Client: What are we starting from, and how does it sit?

The target, a TIGR03066 family protein from Gemmataceae: MSRLFSLSLLILSLSTAITLAQEKLDPKKLLGKWEPVDSKLTNLTLEFADKGKWTLTVEIMGKTEKAEGTYKLDGNKLEVTIAFAGQEQKEVLTVKKLTDTEFVTTDSKGKDEAFRRKK

The starting binder, a nanobody: QVQLQESGGGLVQAGGSLRLSCAASGSTFIIISMGWYRQAPGKEREFVAGINQYGSTKYADSVKGRFTISRDNDTVYLQMNSLKPEDTAVYYCAALAMEGFRVSSLSLYWGQGTQVTVSS

A model of the two together, with the target as the first chain:
Amino acid sequence: MSRLFSLSLLILSLSTAITLAQEKLDPKKLLGKWEPVDSKLTNLTLEFADKGKWTLTVEIMGKTEKAEGTYKLDGNKLEVTIAFAGQEQKEVLTVKKLTDTEFVTTDSKGKDEAFRRKK
Amino acid sequence: QVQLQESGGGLVQAGGSLRLSCAASGSTFIIISMGWYRQAPGKEREFVAGINQYGSTKYADSVKGRFTISRDNDTVYLQMNSLKPEDTAVYYCAALAMEGFRVSSLSLYWGQGTQVTVSS
Repeated sequence: MSRLFSLSLLILSLSTAITLAQEKLDPKKLLGKWEPVDSKLTNLTLEFADKGKWTLTVEIMGKTEKAEGTYKLDGNKLEVTIAFAGQEQKEVLTVKKLTDTEFVTTDSKGKDEAFRRKK
Repeated sequence: QVQLQESGGGLVQAGGSLRLSCAASGSTFIIISMGWYRQAPGKEREFVAGINQYGSTKYADSVKGRFTISRDNDTVYLQMNSLKPEDTAVYYCAALAMEGFRVSSLSLYWGQGTQVTVSS
């Protein structure tokens, strides 16, 4: 009965979902202040805090600019959310490295960004 | 890249009003804040007004009480009332933005400018 082979395509899609095992990172290592290894701007600080909050601080044209949003780290997936004037934007990053001193992400386009710990 | 397009400049009599607008476009950017700067001939470009992610506003002392910055979606506006000849300048929209959540890409982007001329 060749009609049973149509169901095997559905089983393949389910087995793909099962094989997406979560990478376990220590989420406490994300907490604190980070700066990008490569930056065009000075005094650029990304901070991850308790309760899923992040802040971004930068000095530009003699003024301190600040932004904030929320994050969720689930396995090696870091979801970041920012609102600007009531409009919400989200991005999911893949965490490639997270140590006490180093933090590396990959975006949805496959581009890496490296951070170092800031005291 | 963020592209900024200003509009609404022109010639107006002293005491009059103009409304500038700036539309931001580009499918891959996140805007942190937006604002307006101006540059008169022979002078440095100076801050006029800014608006942050929460809609909180800042103004240069020379325009407080006369100018109002506001935002609707990807467009920022500058309502300019009680205009003076000293307000004559090219007005530039500025956006602090990054490509996606790529923090190292954070930069200040500028529009091409729109001329405002206030006749006495």

Consultant: All structures and outcomes here are predictions from a structural model, unverified by experiment. Numbering is sequential along each chain, with no antibody scheme.

The nanobody lies across the target's strands. Its CDR3 covers a hydrophobic surface that includes target L44, L56, V58, V80 and F115, while CDR1 and CDR2 meet target A67, I82 and F84. Framework residues Y37 and W110 rest against target M61.

Client: What does the first trial, Q53->M in CDR2, do?

Consultant: It is predicted to be beneficial, and becomes the incumbent. The glutamine lay against target A67, E68 and F84, with hydrogen bonds to the backbone of E68, A83 and A85. Methionine gives up those bonds, keeps A67 and F84, and reaches I82. This nonpolar patch seems to prefer a flexible, greasy side chain.

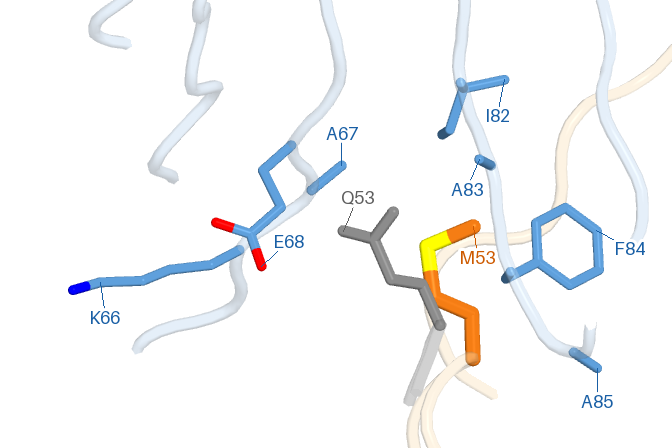
Q53->M near target A67, I82 and F84, with the old side chain gray, the new one orange and target residues blue. Each close-up shows one of several predicted models, with close polar atoms joined by dashes; the text follows the consensus of the predictions, so the two can differ.

Client: And S33->N + F101->E, in CDR1 and CDR3?

Consultant: That pair is computed to be unfavorable. Asparagine hydrogen-bonds to target E65, which serine only grazed. But glutamate loses the phenylalanine's contact with target W54, V80 and I82, and sits near the like charges of target E91 and D107. Lost packing and repulsion are the likely cost, though the mutations are not separated.

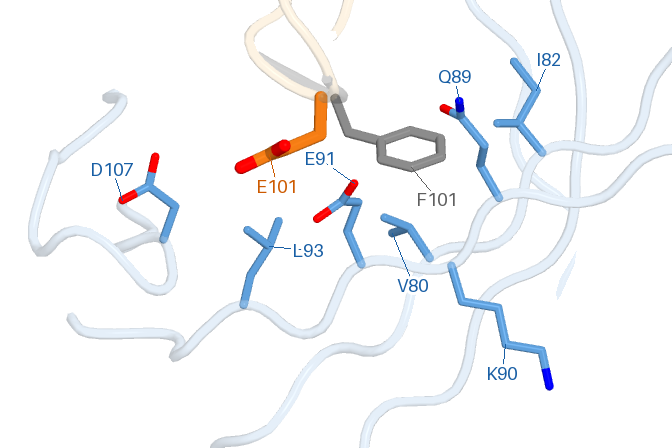
F101->E near target V80, I82, E91 and D107.

Client: What about L106->F in CDR3?

Consultant: The prediction is strongly deleterious. Leucine nestles among target L41, L44 and V58, and phenylalanine keeps them all while adding L56. The contacts alone don't explain the drop; perhaps the rigid ring is too bulky here.

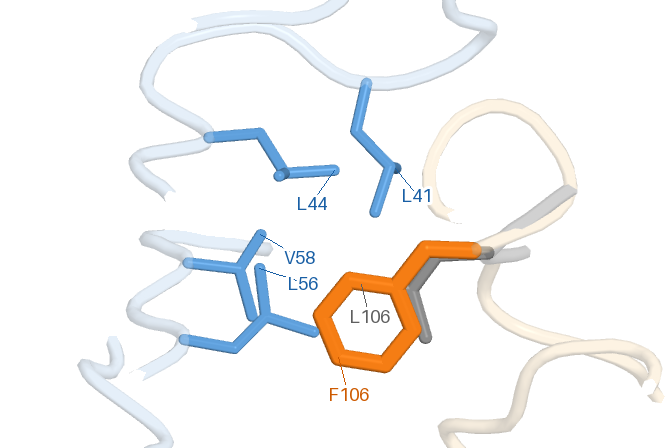
L106->F among target L41, L44, L56 and V58.

Client: How does I32->W + Y54->F, in CDR1 and CDR2, fare?

Consultant: It is far less likely to bind, by the model. Tryptophan spreads beyond the isoleucine's partner, target A67, onto L56, E65 and K66. Phenylalanine still touches target E68 but lacks the hydroxyl for tyrosine's hydrogen bond to its backbone, and binder M53 loses target I82. Crowding, the missing bond or both could be responsible.

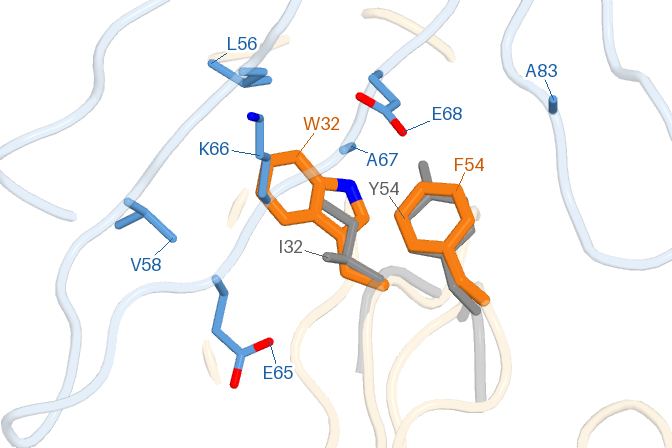
I32->W + Y54->F beside target L56, E65, K66, A67 and E68.

Client: What happens with S107->E in CDR3?

Consultant: It is predicted to be neutral, so the incumbent stays. Serine only brushes target K40 and L41, whereas glutamate forms a salt bridge with K40. An ion pair on a loop may gain little because water competes for both charges.

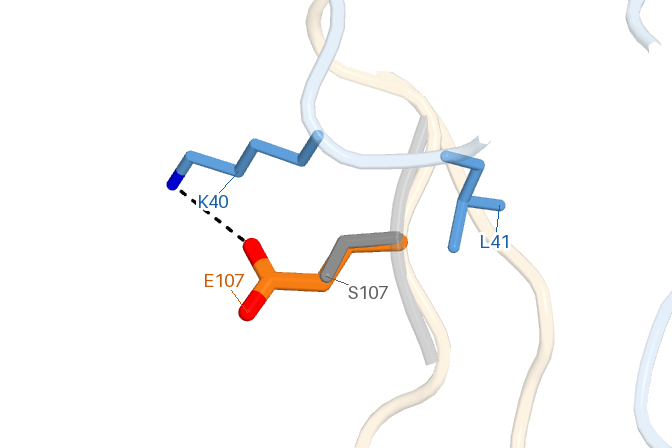
S107->E beside target K40 and L41.

Client: And Y54->L + L108->Y, in CDR2 and CDR3?

Consultant: Together they are computed to be unfavorable. The new tyrosine keeps the leucine's contacts with target I60 and M61 and adds a hydrogen bond to E65. Position 54 again loses its bond to the target E68 backbone, and binder F101 loses its backbone bond to target E91. The Y54 hydroxyl may matter, but it is never removed alone.

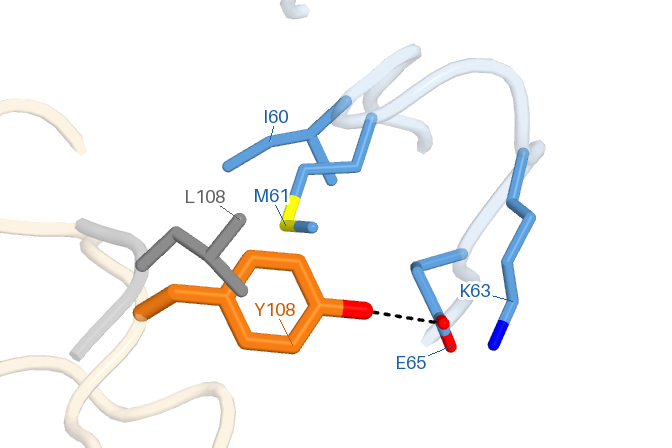
L108->Y near target I60, M61 and E65.

Client: What does V103->I do in CDR3?

Consultant: By the model, binding is about as likely as before. Isoleucine keeps the valine's contacts with target P36, L56 and F115 and the backbone hydrogen bond to E113, while losing L44. The site apparently accepts an extra methyl group without rewarding it.

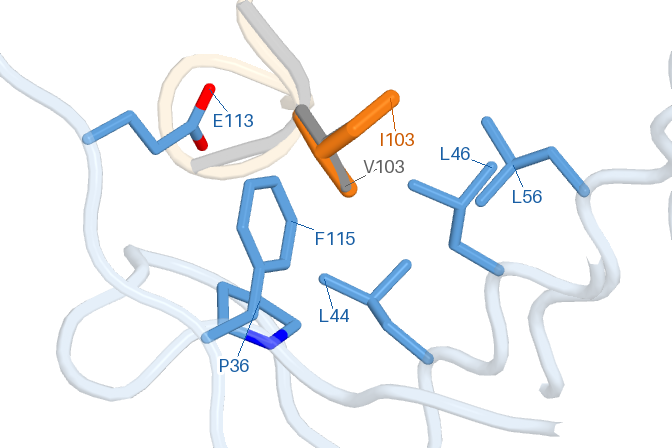
V103->I among target P36, L44, L56, E113 and F115.

Client: How about T28->V + S107->D, in CDR1 and CDR3?

Consultant: The predicted effect is neutral. Threonine only skimmed target K109, and valine has no lasting partner. Aspartate leans on target K40 without a salt bridge, and binder S104 gains a backbone hydrogen bond to that lysine. Both mutated positions seem peripheral.

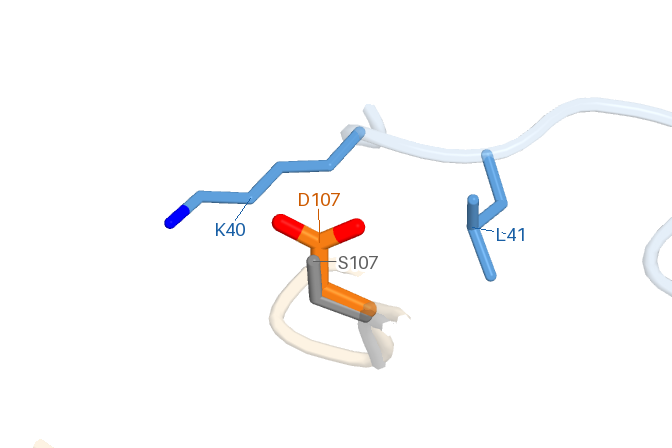
S107->D next to target K40 and L41.

Client: And L106->I?

Consultant: This mutation is also predicted to be neutral. Isoleucine holds on to target L41 and V58 and trades L44 for L56. An aliphatic side chain of the same volume seems to fit where the ring did poorly.

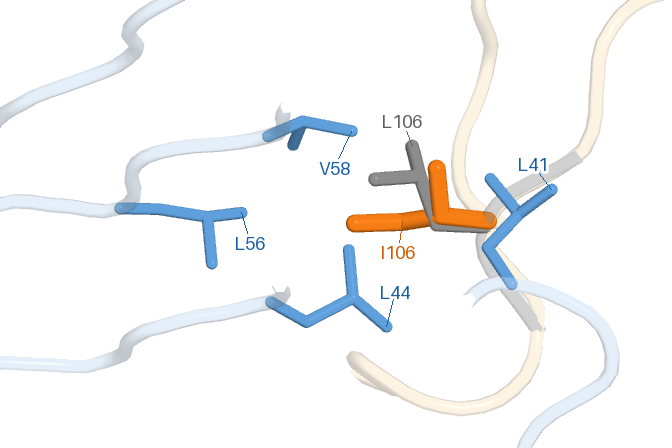
L106->I among target L41, L44, L56 and V58.

Client: What about L106->E?

Consultant: The design becomes less likely to bind, by the model. Glutamate keeps no stable contact where leucine met target L41, L44 and V58. The whole binder shifts, and its I32 and M53 leave target A67. Burying a carboxylate among those hydrophobic residues is probably too costly.

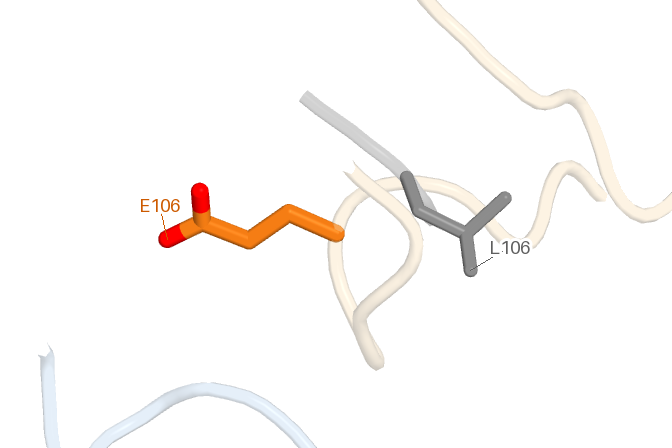
L106->E with the old binder overlaid on the new pose, and no target residue near enough to draw.

Client: How does L96->F in CDR3 turn out?

Consultant: It is computed to be unfavorable. Leucine rests against target E65, and phenylalanine also reaches L41, V58 and I60. Meanwhile, binder M53 loses target A67 and binder V103 loses target L56. The ring may win its own contacts by disturbing the fit elsewhere.

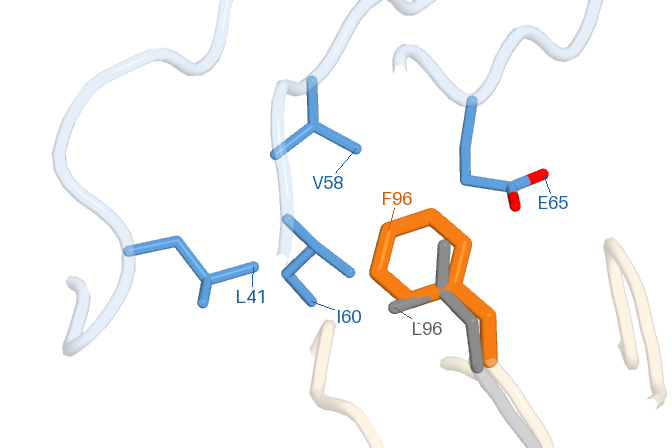
L96->F near target L41, V58, I60 and E65.

Client: And N52->R in CDR2?

Consultant: That is predicted to be deleterious. Asparagine makes only glancing contact with target E65. Arginine skims E65, K66 and F84 without forming a salt bridge, and the neighboring binder M53 loses target I82. It plausibly brings bulk and charge with no partner to repay them.

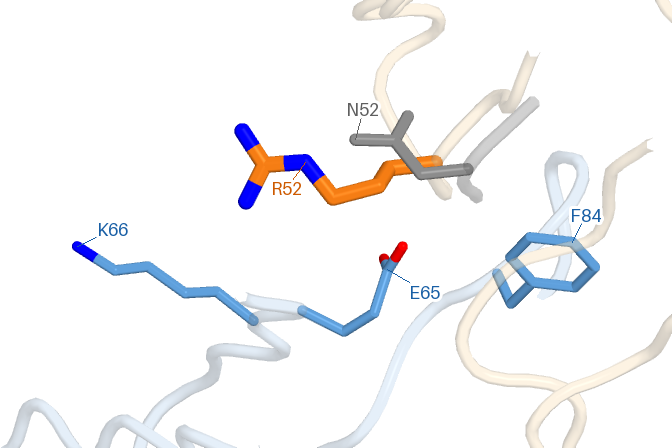
N52->R near target E65, K66 and F84.

Client: What comes of T28->D + S104->R, in CDR1 and CDR3?

Consultant: The pair comes out neutral in the prediction. Aspartate forms a salt bridge with target K109. Arginine forms one with target D38 and hydrogen-bonds to the D112 backbone. It keeps the main-chain bond to target E113 but loses serine's side-chain bond there. As with target K40, new ion pairs bring no evident net gain.

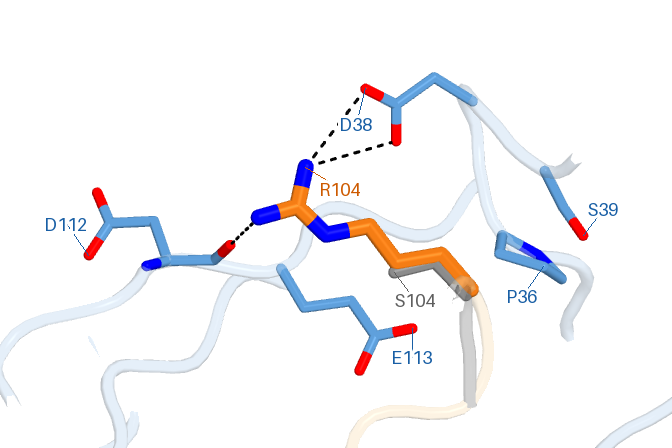
S104->R near target D38, S39, D112 and E113.

Client: And F101->L + L106->V, both in CDR3?

Consultant: The pair is computed to be favorable, and joins M53 in the new incumbent. Leucine keeps target V80 and I82, giving up the ring's contact with W54 and E91 and the backbone bond to E91. Valine keeps target L44 and V58 but loses L41. Elsewhere, binder I30 gains target F84 and binder L96 gains target V58. Smaller side chains may let the surrounding loops settle closer, though this trial cannot divide the credit.

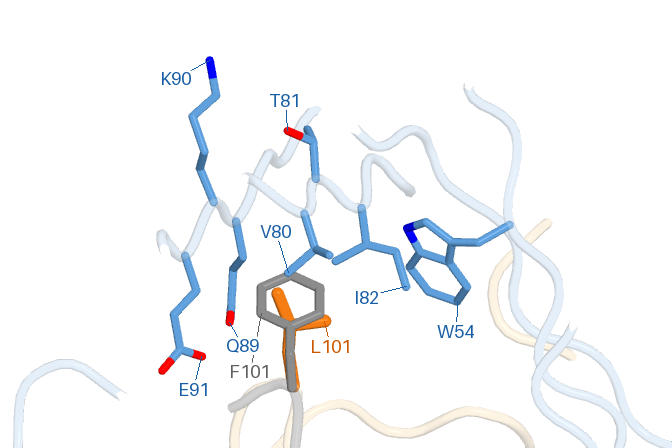
F101->L near target W54, V80, I82 and E91.

Client: What does S107->R do on that incumbent?

Consultant: Its effect is predicted to be neutral. Serine now lies against target K40, and arginine does too, despite the like charge. Since glutamate was also tolerated, charge seems to matter little at this position.

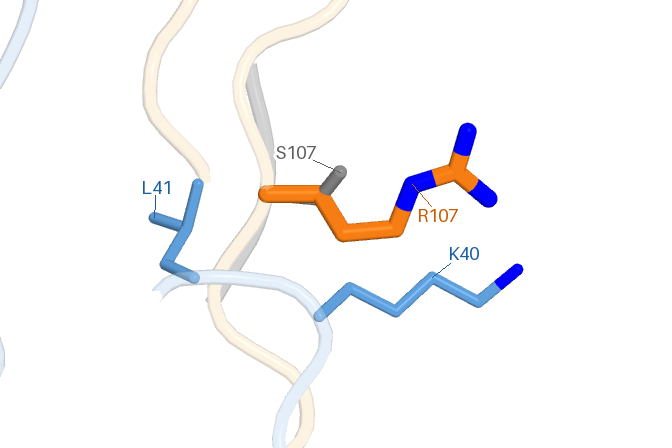
S107->R beside target K40 and L41.

Client: And L101->F, with V106 kept?

Consultant: The reversion is less likely to bind, by the model. Phenylalanine touches target L46, W54, V80 and L93 and restores the backbone bond to E91, but lacks leucine's contact with I82. Binder I30 loses target F84 and Q89, and binder M53 loses target I82. This isolates position 101: alongside V106, leucine is preferred, perhaps because it lets CDR1 and CDR2 stay seated.

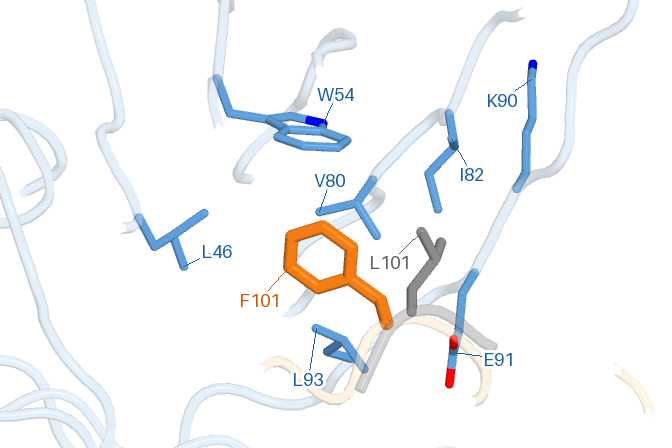
L101->F among target L46, W54, V80, I82 and L93.

Client: How about T28->S + S107->P?

Consultant: That is computed to be highly unfavorable. Neither residue at 28 holds a contact with the target. Proline touches target L41 instead of K40, while binder V103 loses target P36 and binder S104 loses target S39. Proline restricts the backbone and lacks an amide hydrogen, so a distorted CDR3 is the likelier cause, although it is not tested alone.

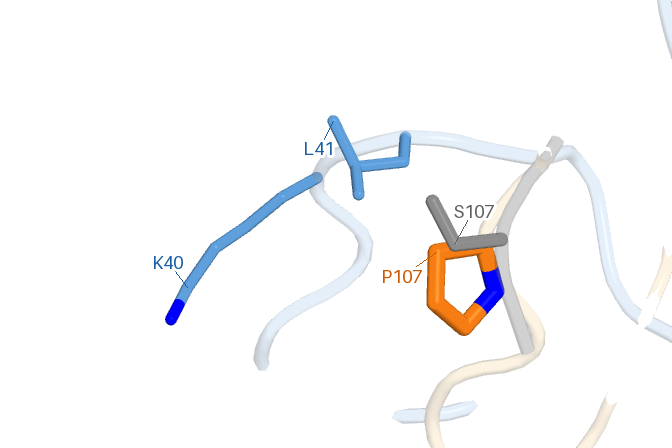
S107->P beside target K40 and L41.

Client: What about G100->L + Y109->L in CDR3?

Consultant: The prediction is deleterious. Glycine only grazed target Q89, and its replacement only grazes E91. Tyrosine brushed target K40, and leucine there finds no regular partner. The contacts don't explain this; the loop may need glycine's flexibility or tyrosine's support.

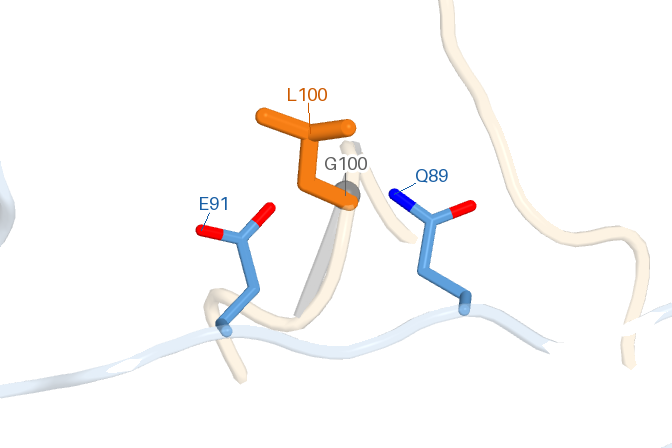
G100->L near target Q89 and E91.

Client: And I30->R in CDR1?

Consultant: It makes binding less likely, by the model. Isoleucine lies against target F84 and Q89. Arginine keeps F84, adds I82, hydrogen-bonds to Q89 and forms a salt bridge with E91. However, binder S104 packs less against target E113, and binder S107 leaves target K40. The new polar bonds may not repay the cost of stripping water from a charge beside a hydrophobic patch.

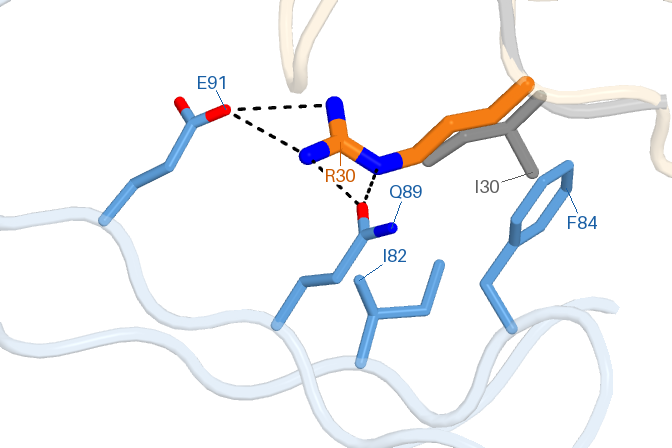
I30->R near target I82, F84, Q89 and E91.

Client: Which design is best overall?

Consultant: The one carrying Q53->M + F101->L + L106->V. By the model, it is far more likely to bind than the start, and its interface is predicted with confidence.

Its sequence: QVQLQESGGGLVQAGGSLRLSCAASGSTFIIISMGWYRQAPGKEREFVAGINMYGSTKYADSVKGRFTISRDNDTVYLQMNSLKPEDTAVYYCAALAMEGLRVSSVSLYWGQGTQVTVSS

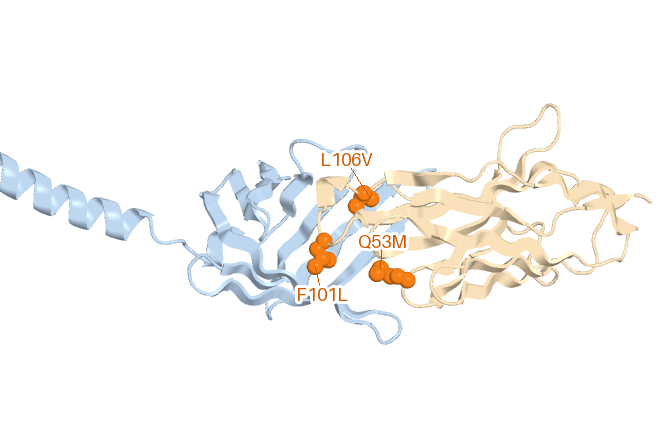
The final complex, with the target pale blue, the binder pale orange and the side chains that differ from the start as orange spheres.

Client: So what does this target want from a binder?

Consultant: The predictions favor moderately sized, nonaromatic hydrophobic side chains on its strands. Binder M53, L101 and I30 share the patch formed by target A67, V80, I82 and F84. Position 103 takes valine or isoleucine against target P36 and F115. Position 106 suits an aliphatic residue near target V58, though valine's own contribution is not isolated. Binder L96 and L108 cover target I60, with L108, Y37 and W110 around target M61.

The favored design also keeps hydrogen bonds from binder V103 and S104 to target E113, and from binder Y54 to the target E68 backbone. Binder positions 28 and 107 tolerate charge, but added salt bridges bring no predicted gain.

The predictions argue against phenylalanine at binder 96 or 106, or at 101 alongside V106, and against glutamate at 106 and arginine at 30 or 52. Tryptophan at 32, glutamate at 101, proline at 107 and replacements of Y54, G100 or Y109 are suspect, on evidence from paired mutations only. Throughout, a side chain that fits without displacing its neighbors tends to fare better in the model than one that simply touches more of the target.